# Mutating a nanobody against a CopC domain

The nanobody covers a surface of β-strands and adjoining loops on a CopC domain-containing protein from Alphaproteobacteria, where hydrophobic and charged side chains lie close together.

Target sequence: MRLITFALLVLAATSTGALAHSKAEQTTPANEATVASVDVIEMRFDDPMRVTAISMTGPDGDVAIARETGMDAVTEFRALPPAGLPDGAYTVDWRGLSSDGHPMQGTFGFTIAD

Starting nanobody: QVQLVESGGGLVQAGGSLRLSCAASGSTSGIELMGWYRQAPGKQRELVAAITSDGLPLYADSVKGRFTISRGNAKNTVYLQMNSLSVEDTAVYYCAAIKEEPSDSSGPLSWTEYWGQGTQVTVSS

Folding the sequences together gives this model.
């Protein structure tokens, strides 16, 4: 069995749902993507963001994820999901503070189909 | 319906220390983040330090190593220990809390910001 992960590279730099001064430029998995597996949750921001909370919900309910990125302001945030996530739809919700301290939030979703 | 009450501000000489306290009361279930912002005359309000409900602290770069934020045990109280103060730390310090409201089924997460009245910190040289 081969897992071929096509990073959906893209171009659809559609704004993610940040409310105020910064937005996520890209996520991994991409919003609305279908992927075979997920090894990492990534978010890129055009301005530094302190991610203060992140949660993931899947077909069986809440999914514990472990943040790799600390609480410093970063342009790239990473968190690690558990191995062996079941097929189905997932939603990631996050909250943060912009570099000037304003509350920010966003959400994205993806589907695992292996 | 969260009330935040700050205390502990005052006048201190440069190099000195102060400890600020902020107590939250009212509908405090769902507070995800509590912390401190400050505003000096003629400047915009800026983040100083905050702490998550899980106890994870964060700091502005200008205060790292000098300030420590902590939570009281069974209370919705946060403390800011400010050491090695300088005149650049003179400001009104505001306690803030960010409370998660129940989300609706189709929208982004809903948050409410609560602010205290502020406490003056003045550092003399």
């Amino acid at each position: 069995m081969r897992l071929i992960t096509f990073a959906l590279l893209v171009l659809a730099a559609t704004s993610t749902g940040a409310l105020a001064h910064s937005k996520a430029e890209q996520t991994t998995p991409a919003n609305e993507a279908t992927v075979a597996s997920v090894d990492v949750i990534e978010m890129r921001f055009d301005d530094p963001m302190r991610v203060t909370a992140i949660s993931m919900t899947g077909p069986d309910g809440d999914v514990a994820i472990a943040r790799e990125t600390g609480m410093d302001a970063v342009t790239e945030f990473r968190a690690l999901p558990p191995a062996g996530l079941p097929d189905g739809a997932y939603t990631v919700d996050w909250r943060g503070l912009s570099s000037d301290g304003h509350p920010m939030q966003g959400t994205f979703g993806f589907t695992i189909a292996d | 319906q969260v009330q935040l009450v700050e205390s502990g501000g005052g006048l201190v000489q440069a190099g000195g220390s102060l400890r600020l306290s902020c107590a939250a009361s009212g509908s405090t279930s769902g507070i995800e983040l509590m912390g401190w912002y400050r505003q000096a005359p003629g400047k915009q309000r800026e983040l100083v330090a905050a702490i998550t409900s899980d106890g994870l602290p964060l700091y502005a770069d200008s205060v790292k190593g000098r300030f420590t934020i902590s939570r009281g045990n069974a209370k919705n109280t946060v403390y800011l220990q400010m050491n090695s103060l300088s005149v650049e730390d003179t400001a009104v310090y505001y306690c803030a809390a960010i409370k998660e409201e129940p989300s609706d089924s189709s929208g982004p997460l809903s948050w409410t910001e609560y602010w205290g009245q502020g406490t003056q910190v003045t550092v003399s040289s």

The target's strands present R50, T52, R95, L97, G101, P103 and Q105, and a loop adds M71 and D72. Numbering is sequential along each chain rather than by an antibody scheme, and mutations always belong to the binder. All structures and binding changes are computed predictions, not laboratory measurements.

## Contacts from the target's M71 loop to its strands

The first design carries L56Y+E113D. Binder L56, in CDR2, rests against target M71, and E113, in CDR3, against target P103. The variant's predicted engagement fades sharply, and no reliable pose emerges. The bulkier tyrosine or the shorter aspartate may spoil the packing.

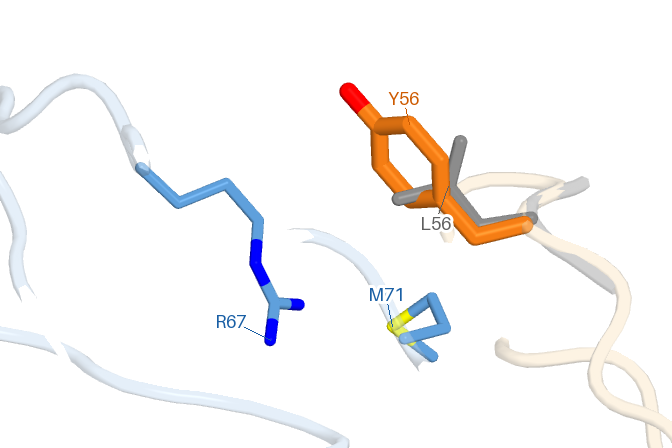
L56Y near target R67 and M71, overlaid on the earlier pose, with the old side chain gray, the new one orange and target residues blue. The close-ups each come from a single predicted structure, whose polar contacts are dashed; only those that persist from model to model count as bonds in the text.

E32S+E100P replaces two binder glutamates that form salt bridges with target R95. Predicted association is strongly disfavored relative to the working design, still the starting sequence, and the binder cannot be placed with confidence. Losing the negative charges is a plausible cause, though proline may also distort CDR3.

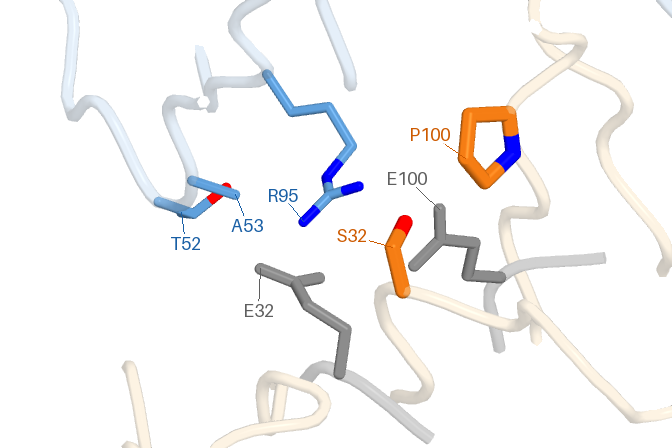
E32S+E100P beside target T52, A53 and R95.

L33I+T52I alters binder L33, which touches target T52 and L97, and binder T52, which meets the target's own T52. Binding is predicted to be much weaker, with no dependable pose. Moving the branch point at position 33 or removing the hydroxyl at 52 may upset a close fit.

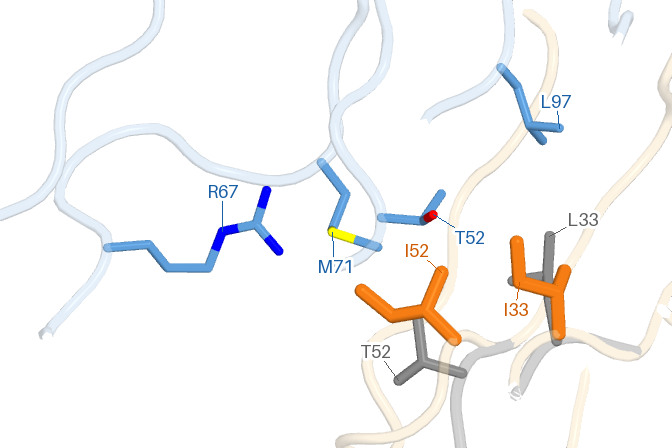
L33I+T52I on the earlier pose, with target T52, M71 and L97.

In L58D+S110G, the original leucine lies against target M71 and L97, while the serine grazes target Q105. Modelled engagement drops steeply and the pose is uncertain. Aspartate is probably costly to bury against these hydrophobic residues, and glycine may loosen CDR3.

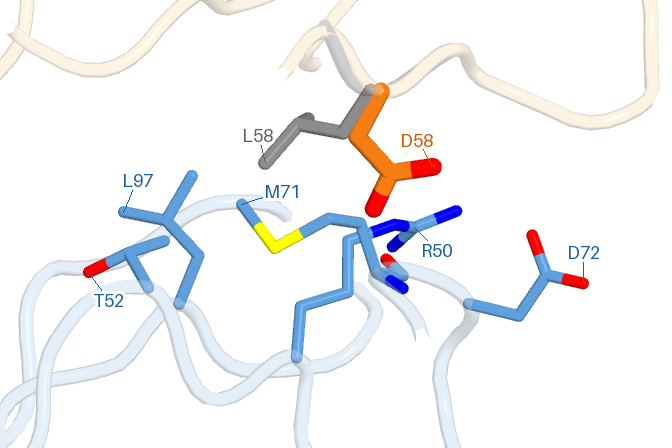
L58D on the earlier pose, with target R50, M71 and L97.

L33I+L109Y changes the leucine on target T52 and L97 together with binder L109, which contacts target D93 and makes a backbone hydrogen bond to target Q105. Predicted association is disfavored, and the new contacts cannot be trusted. A second loss involving L33I suggests that leucine's shape matters there, without isolating it.

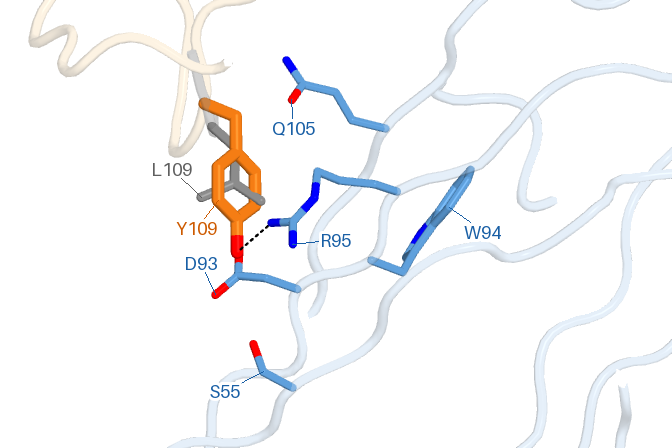
L109Y near target D93, R95 and Q105.

T52P+L109I replaces the threonine facing target T52 and the leucine beside target D93 and Q105. Computed binding is greatly weakened, leaving no credible pose. Proline could bend CDR2, or isoleucine could fit poorly against the target strands.

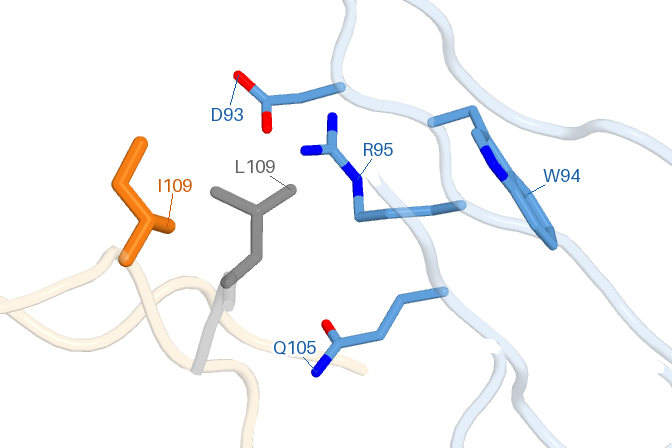
L109I on the earlier pose, with target D93, R95 and Q105.

Y59E+W111Q exchanges two aromatics. Binder Y59 has a backbone hydrogen bond to target R50, while W111 lies against target R95 and Q105 and hydrogen-bonds to the latter. Engagement is expected to fade, and the placement is unresolved. Since a backbone bond can survive substitution, loss of the tryptophan ring is the likelier explanation, though untested alone.

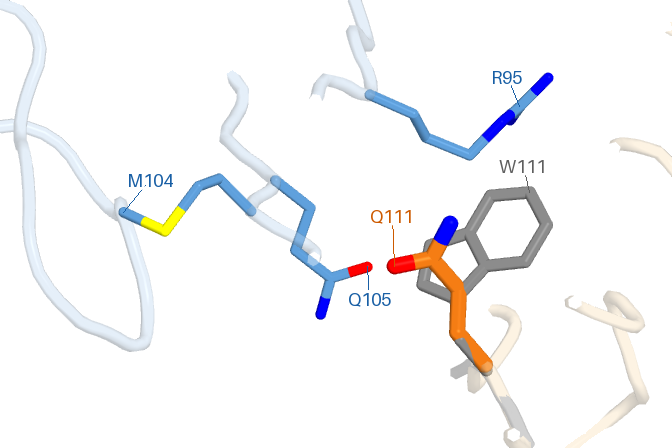
W111Q on the earlier pose, with target R95, M104 and Q105.

E32L+L33V changes the CDR1 residues that pair with target R95 and cover target T52 and L97, respectively. Modelled association is heavily disfavored, with no settled pose. Leucine cannot form a salt bridge, and valine may be too short to reach its partners. The starting sequence remains the working design.

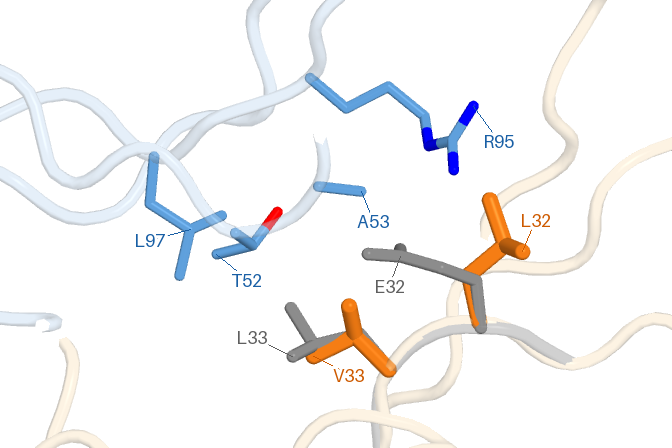
E32L+L33V on the earlier pose, with target T52, R95 and L97.

## CDR3 around target R95 and Q105

T112R alters a binder residue with no persistent target contact. Predicted binding is essentially unchanged, and the mutation is not kept. Arginine finds no stable partner either, which may explain the result, although binder L109 loses its backbone bond to target Q105.

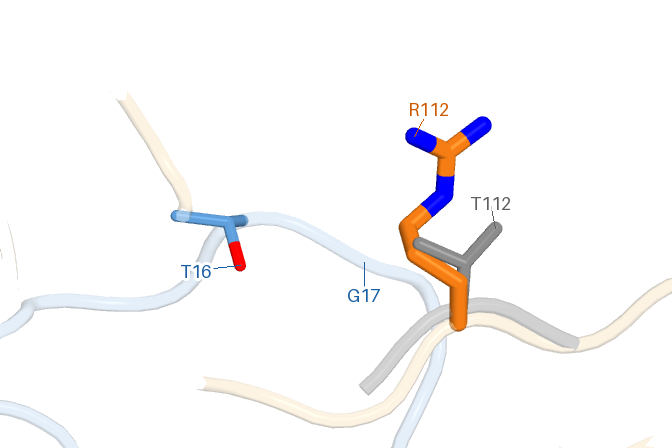
T112R near target T16 and G17, with the earlier binder overlaid on the new pose.

E100D shortens a binder side chain that forms a salt bridge with target R95. Predicted engagement intensifies, and this becomes the working design. Aspartate keeps the bridge, while binder L33 loses contact with target T52. The contacts do not explain the gain, but a shorter, less flexible acid may give up less freedom when it pairs with arginine.

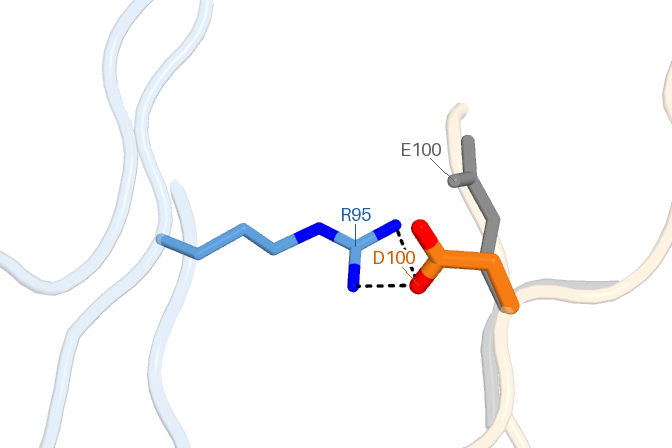
E100D and target R95, with the earlier binder overlaid on the new pose.

P108E+W111F replaces a proline without a steady partner and the tryptophan now lying on target P103 and Q105. Predicted association is favored over the working design, and both mutations are carried forward. Binder E108 touches and hydrogen-bonds to target H21, while F111 spans target R95, P103 and Q105. The new polar contact, a better-seated ring or both could be responsible.

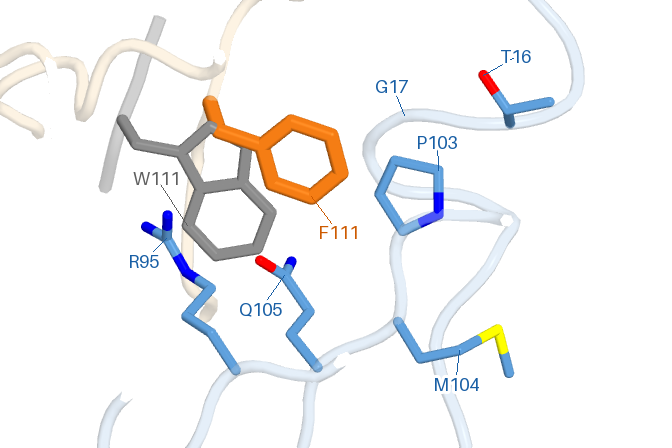
W111F among target R95, P103, M104 and Q105.

## The CDR2 and CDR3 flanks

L58N+L109I changes one leucine on target M71 and L97 and another at target D93 and Q105. Computed binding falls far below that of the working design, with no trustworthy pose. Asparagine is uncharged, so lost hydrophobic packing could explain both this design and the one carrying L58D, although L109I may contribute.

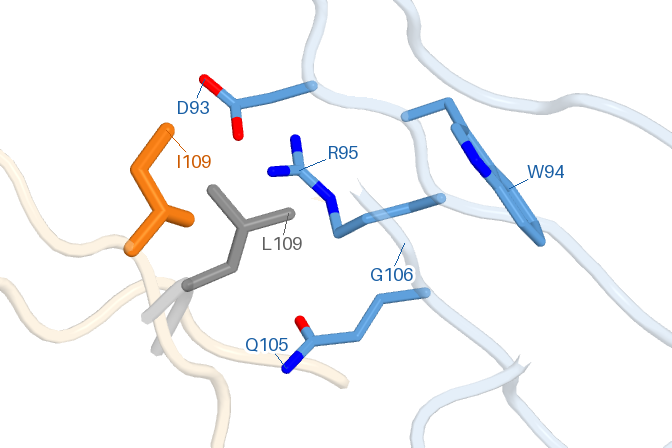
L109I beside target D93, R95 and Q105.

L109H+S110Y replaces the same leucine at target D93 and Q105, plus a serine that now has a backbone hydrogen bond to target R95. Predicted engagement fades. The pose shifts: binder H109 keeps the Q105 bond but leaves D93, and Y110 only brushes target Q105. The lost contacts may outweigh the salt bridge and packing that binder E32 regains with target R95, but they do not clearly explain the result.

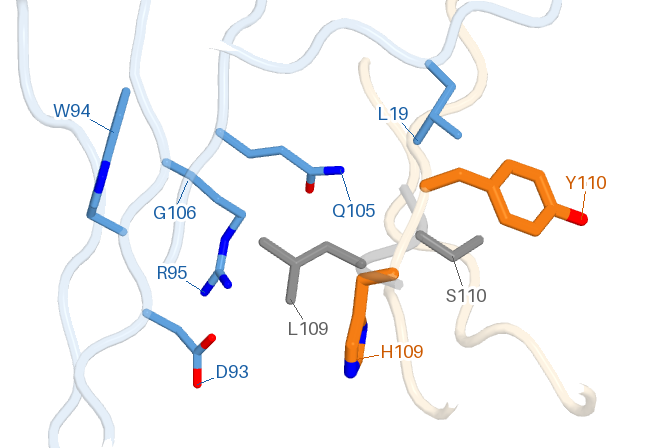
L109H+S110Y near target D93, R95 and Q105.

P57T+D100E alters a proline in light contact with target M71 and lengthens the binder acid paired with target R95. Binding is predicted to weaken greatly, and the complex is poorly defined. Undoing E100D probably accounts for some of the loss, and removing proline may also relax CDR2.

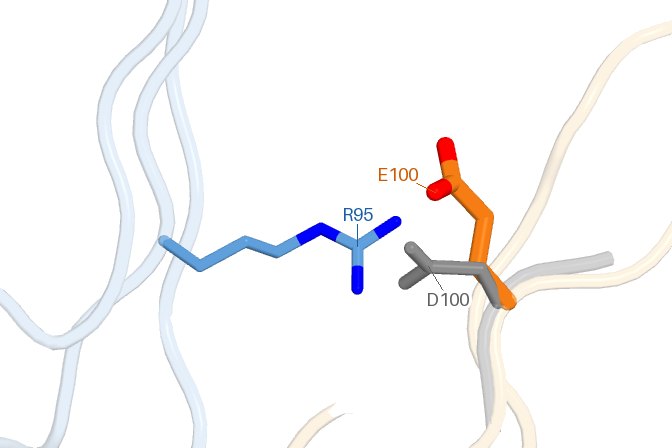
D100E on the earlier pose, with target R95.

In S110I+E113A, the original serine has the backbone bond to target R95 and the glutamate rests on target P103. Modelled engagement intensifies, and both mutations join the working design. Binder I110 and A113 only skim target Q105 and P103, respectively. The pose shifts, giving binder F111 a backbone hydrogen bond to target Q105, while binder L58 leaves target L97 and binder L109 leaves target D93. Because the new side chains touch so little, the benefit may come from reseating CDR3.

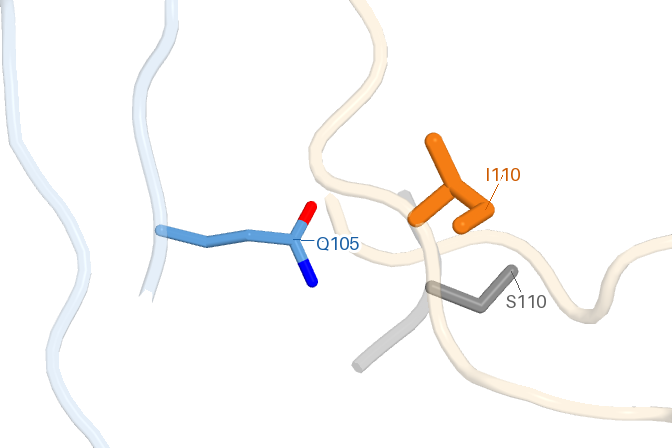
S110I beside target Q105.

L58N+L109I recurs in this background, where binder L58 contacts target R50 and M71 and binder L109 retains only its backbone bond to target Q105. Predicted association is again strongly disfavored, with no reliable placement. With little packing left to lose at position 109, suspicion falls more heavily on the polar residue at 58.

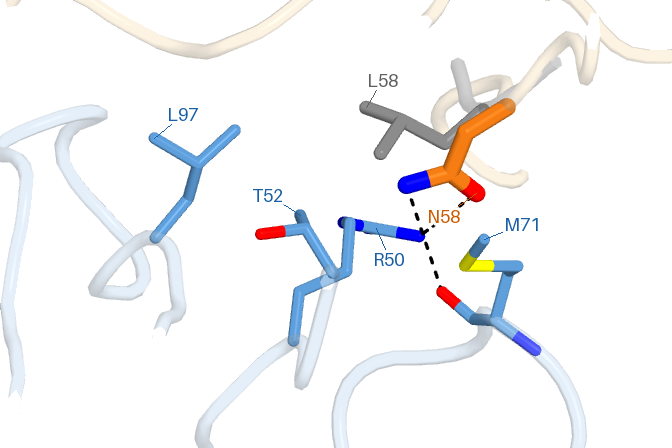
L58N among target R50, T52, M71 and L97.

D54E lengthens a CDR2 acid that has no lasting target contact. Computed binding is about the same, so the working design stands. Glutamate also stays clear of the target, consistent with a peripheral position, though binder L56 loses contact with target M71.

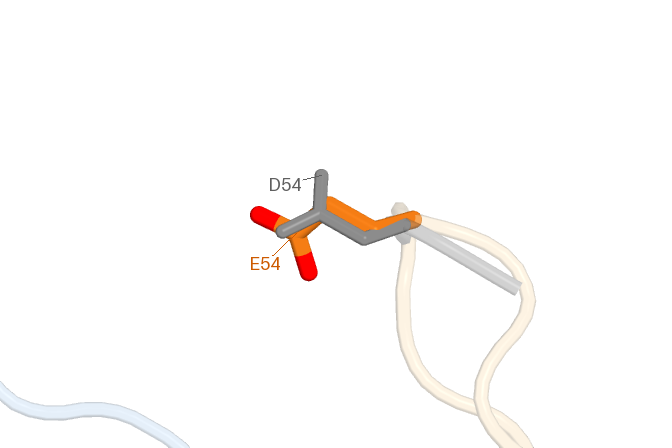
D54E, with no target residue close enough to draw.

L58P+F111W replaces the leucine on target R50 and M71 and the phenylalanine on target R95, P103 and Q105. Expected engagement fades sharply. Binder W111 keeps the existing contacts, reaches target M104 and hydrogen-bonds to the backbone of target G96, but P58 touches only target R50. Binder L33, L47 and Y59 lose their links to target L97, G101 and R50, respectively. Proline or the larger ring may disturb the CDR2 side enough to outweigh the added contacts.

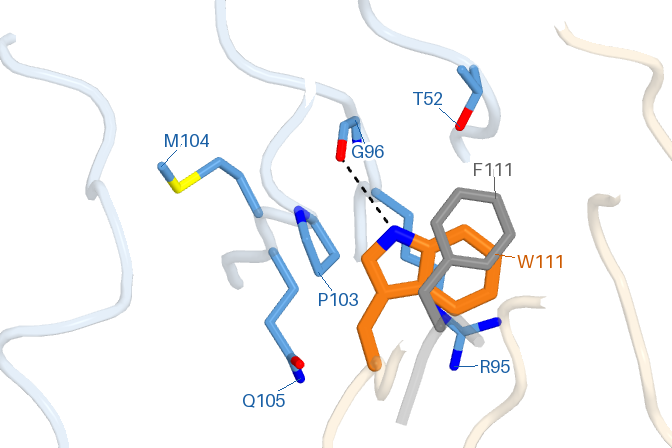
F111W among target R95, G96, P103, M104 and Q105.

L109V+I110N changes the leucine with a backbone bond to target Q105 and the isoleucine that grazes the same residue. Predicted association is on par with the working design, which is retained. Both contacts persist, and binder L58 regains target L97. In this pose, the backbone at these positions may matter more than the side chains.

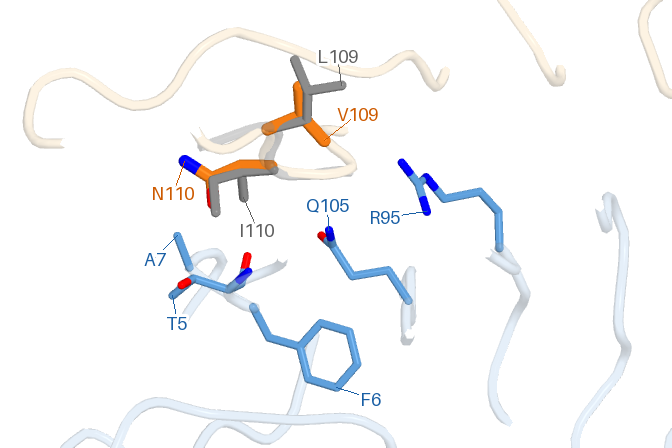
L109V+I110N near target R95 and Q105, with the earlier binder overlaid on the new pose.

## The interface as a whole

The best design carries E100D+P108E+S110I+W111F+E113A. Its predicted binding is far better than that of the starting nanobody, and its interface is modelled with confidence.

Final nanobody: QVQLVESGGGLVQAGGSLRLSCAASGSTSGIELMGWYRQAPGKQRELVAAITSDGLPLYADSVKGRFTISRGNAKNTVYLQMNSLSVEDTAVYYCAAIKDEPSDSSGELIFTAYWGQGTQVTVSS

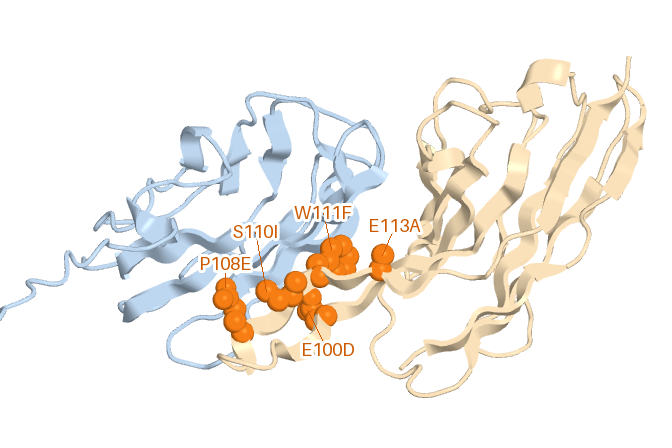
The final complex, with the target pale blue, the binder pale orange and side chains that differ from the start as orange spheres.

The predictions favor a binder with an acid at position 100 to pair with target R95, preferably aspartate, the only gain traced to a single mutation. They also favor an aromatic ring at 111 across target R95, P103 and Q105, with phenylalanine in the best design. Backbone hydrogen bonds from binder 109 and 111 hold CDR3 against target Q105. Leucine or valine can serve at 109, whereas designs with isoleucine, histidine or tyrosine there all fare worse, always alongside another mutation. Binder E108, I110 and A113 arrive in favorable pairs but make no firm contact in the final complex.

Across the rest of the site, the predictions favor binder leucines at 33, 56 and 58 over target R50, T52, M71 and L97. Further contacts come from unmutated positions: binder Y37 and L47 at target G101, binder Y59 at target R50, binder I98 at target P103, and a salt bridge from binder K64 to target D72. The changes to avoid, all inferred from paired mutations, are polar residues or proline at 58, β-branched residues at 33, isoleucine or proline at binder 52, and loss of the acid at 100 or the ring at 111.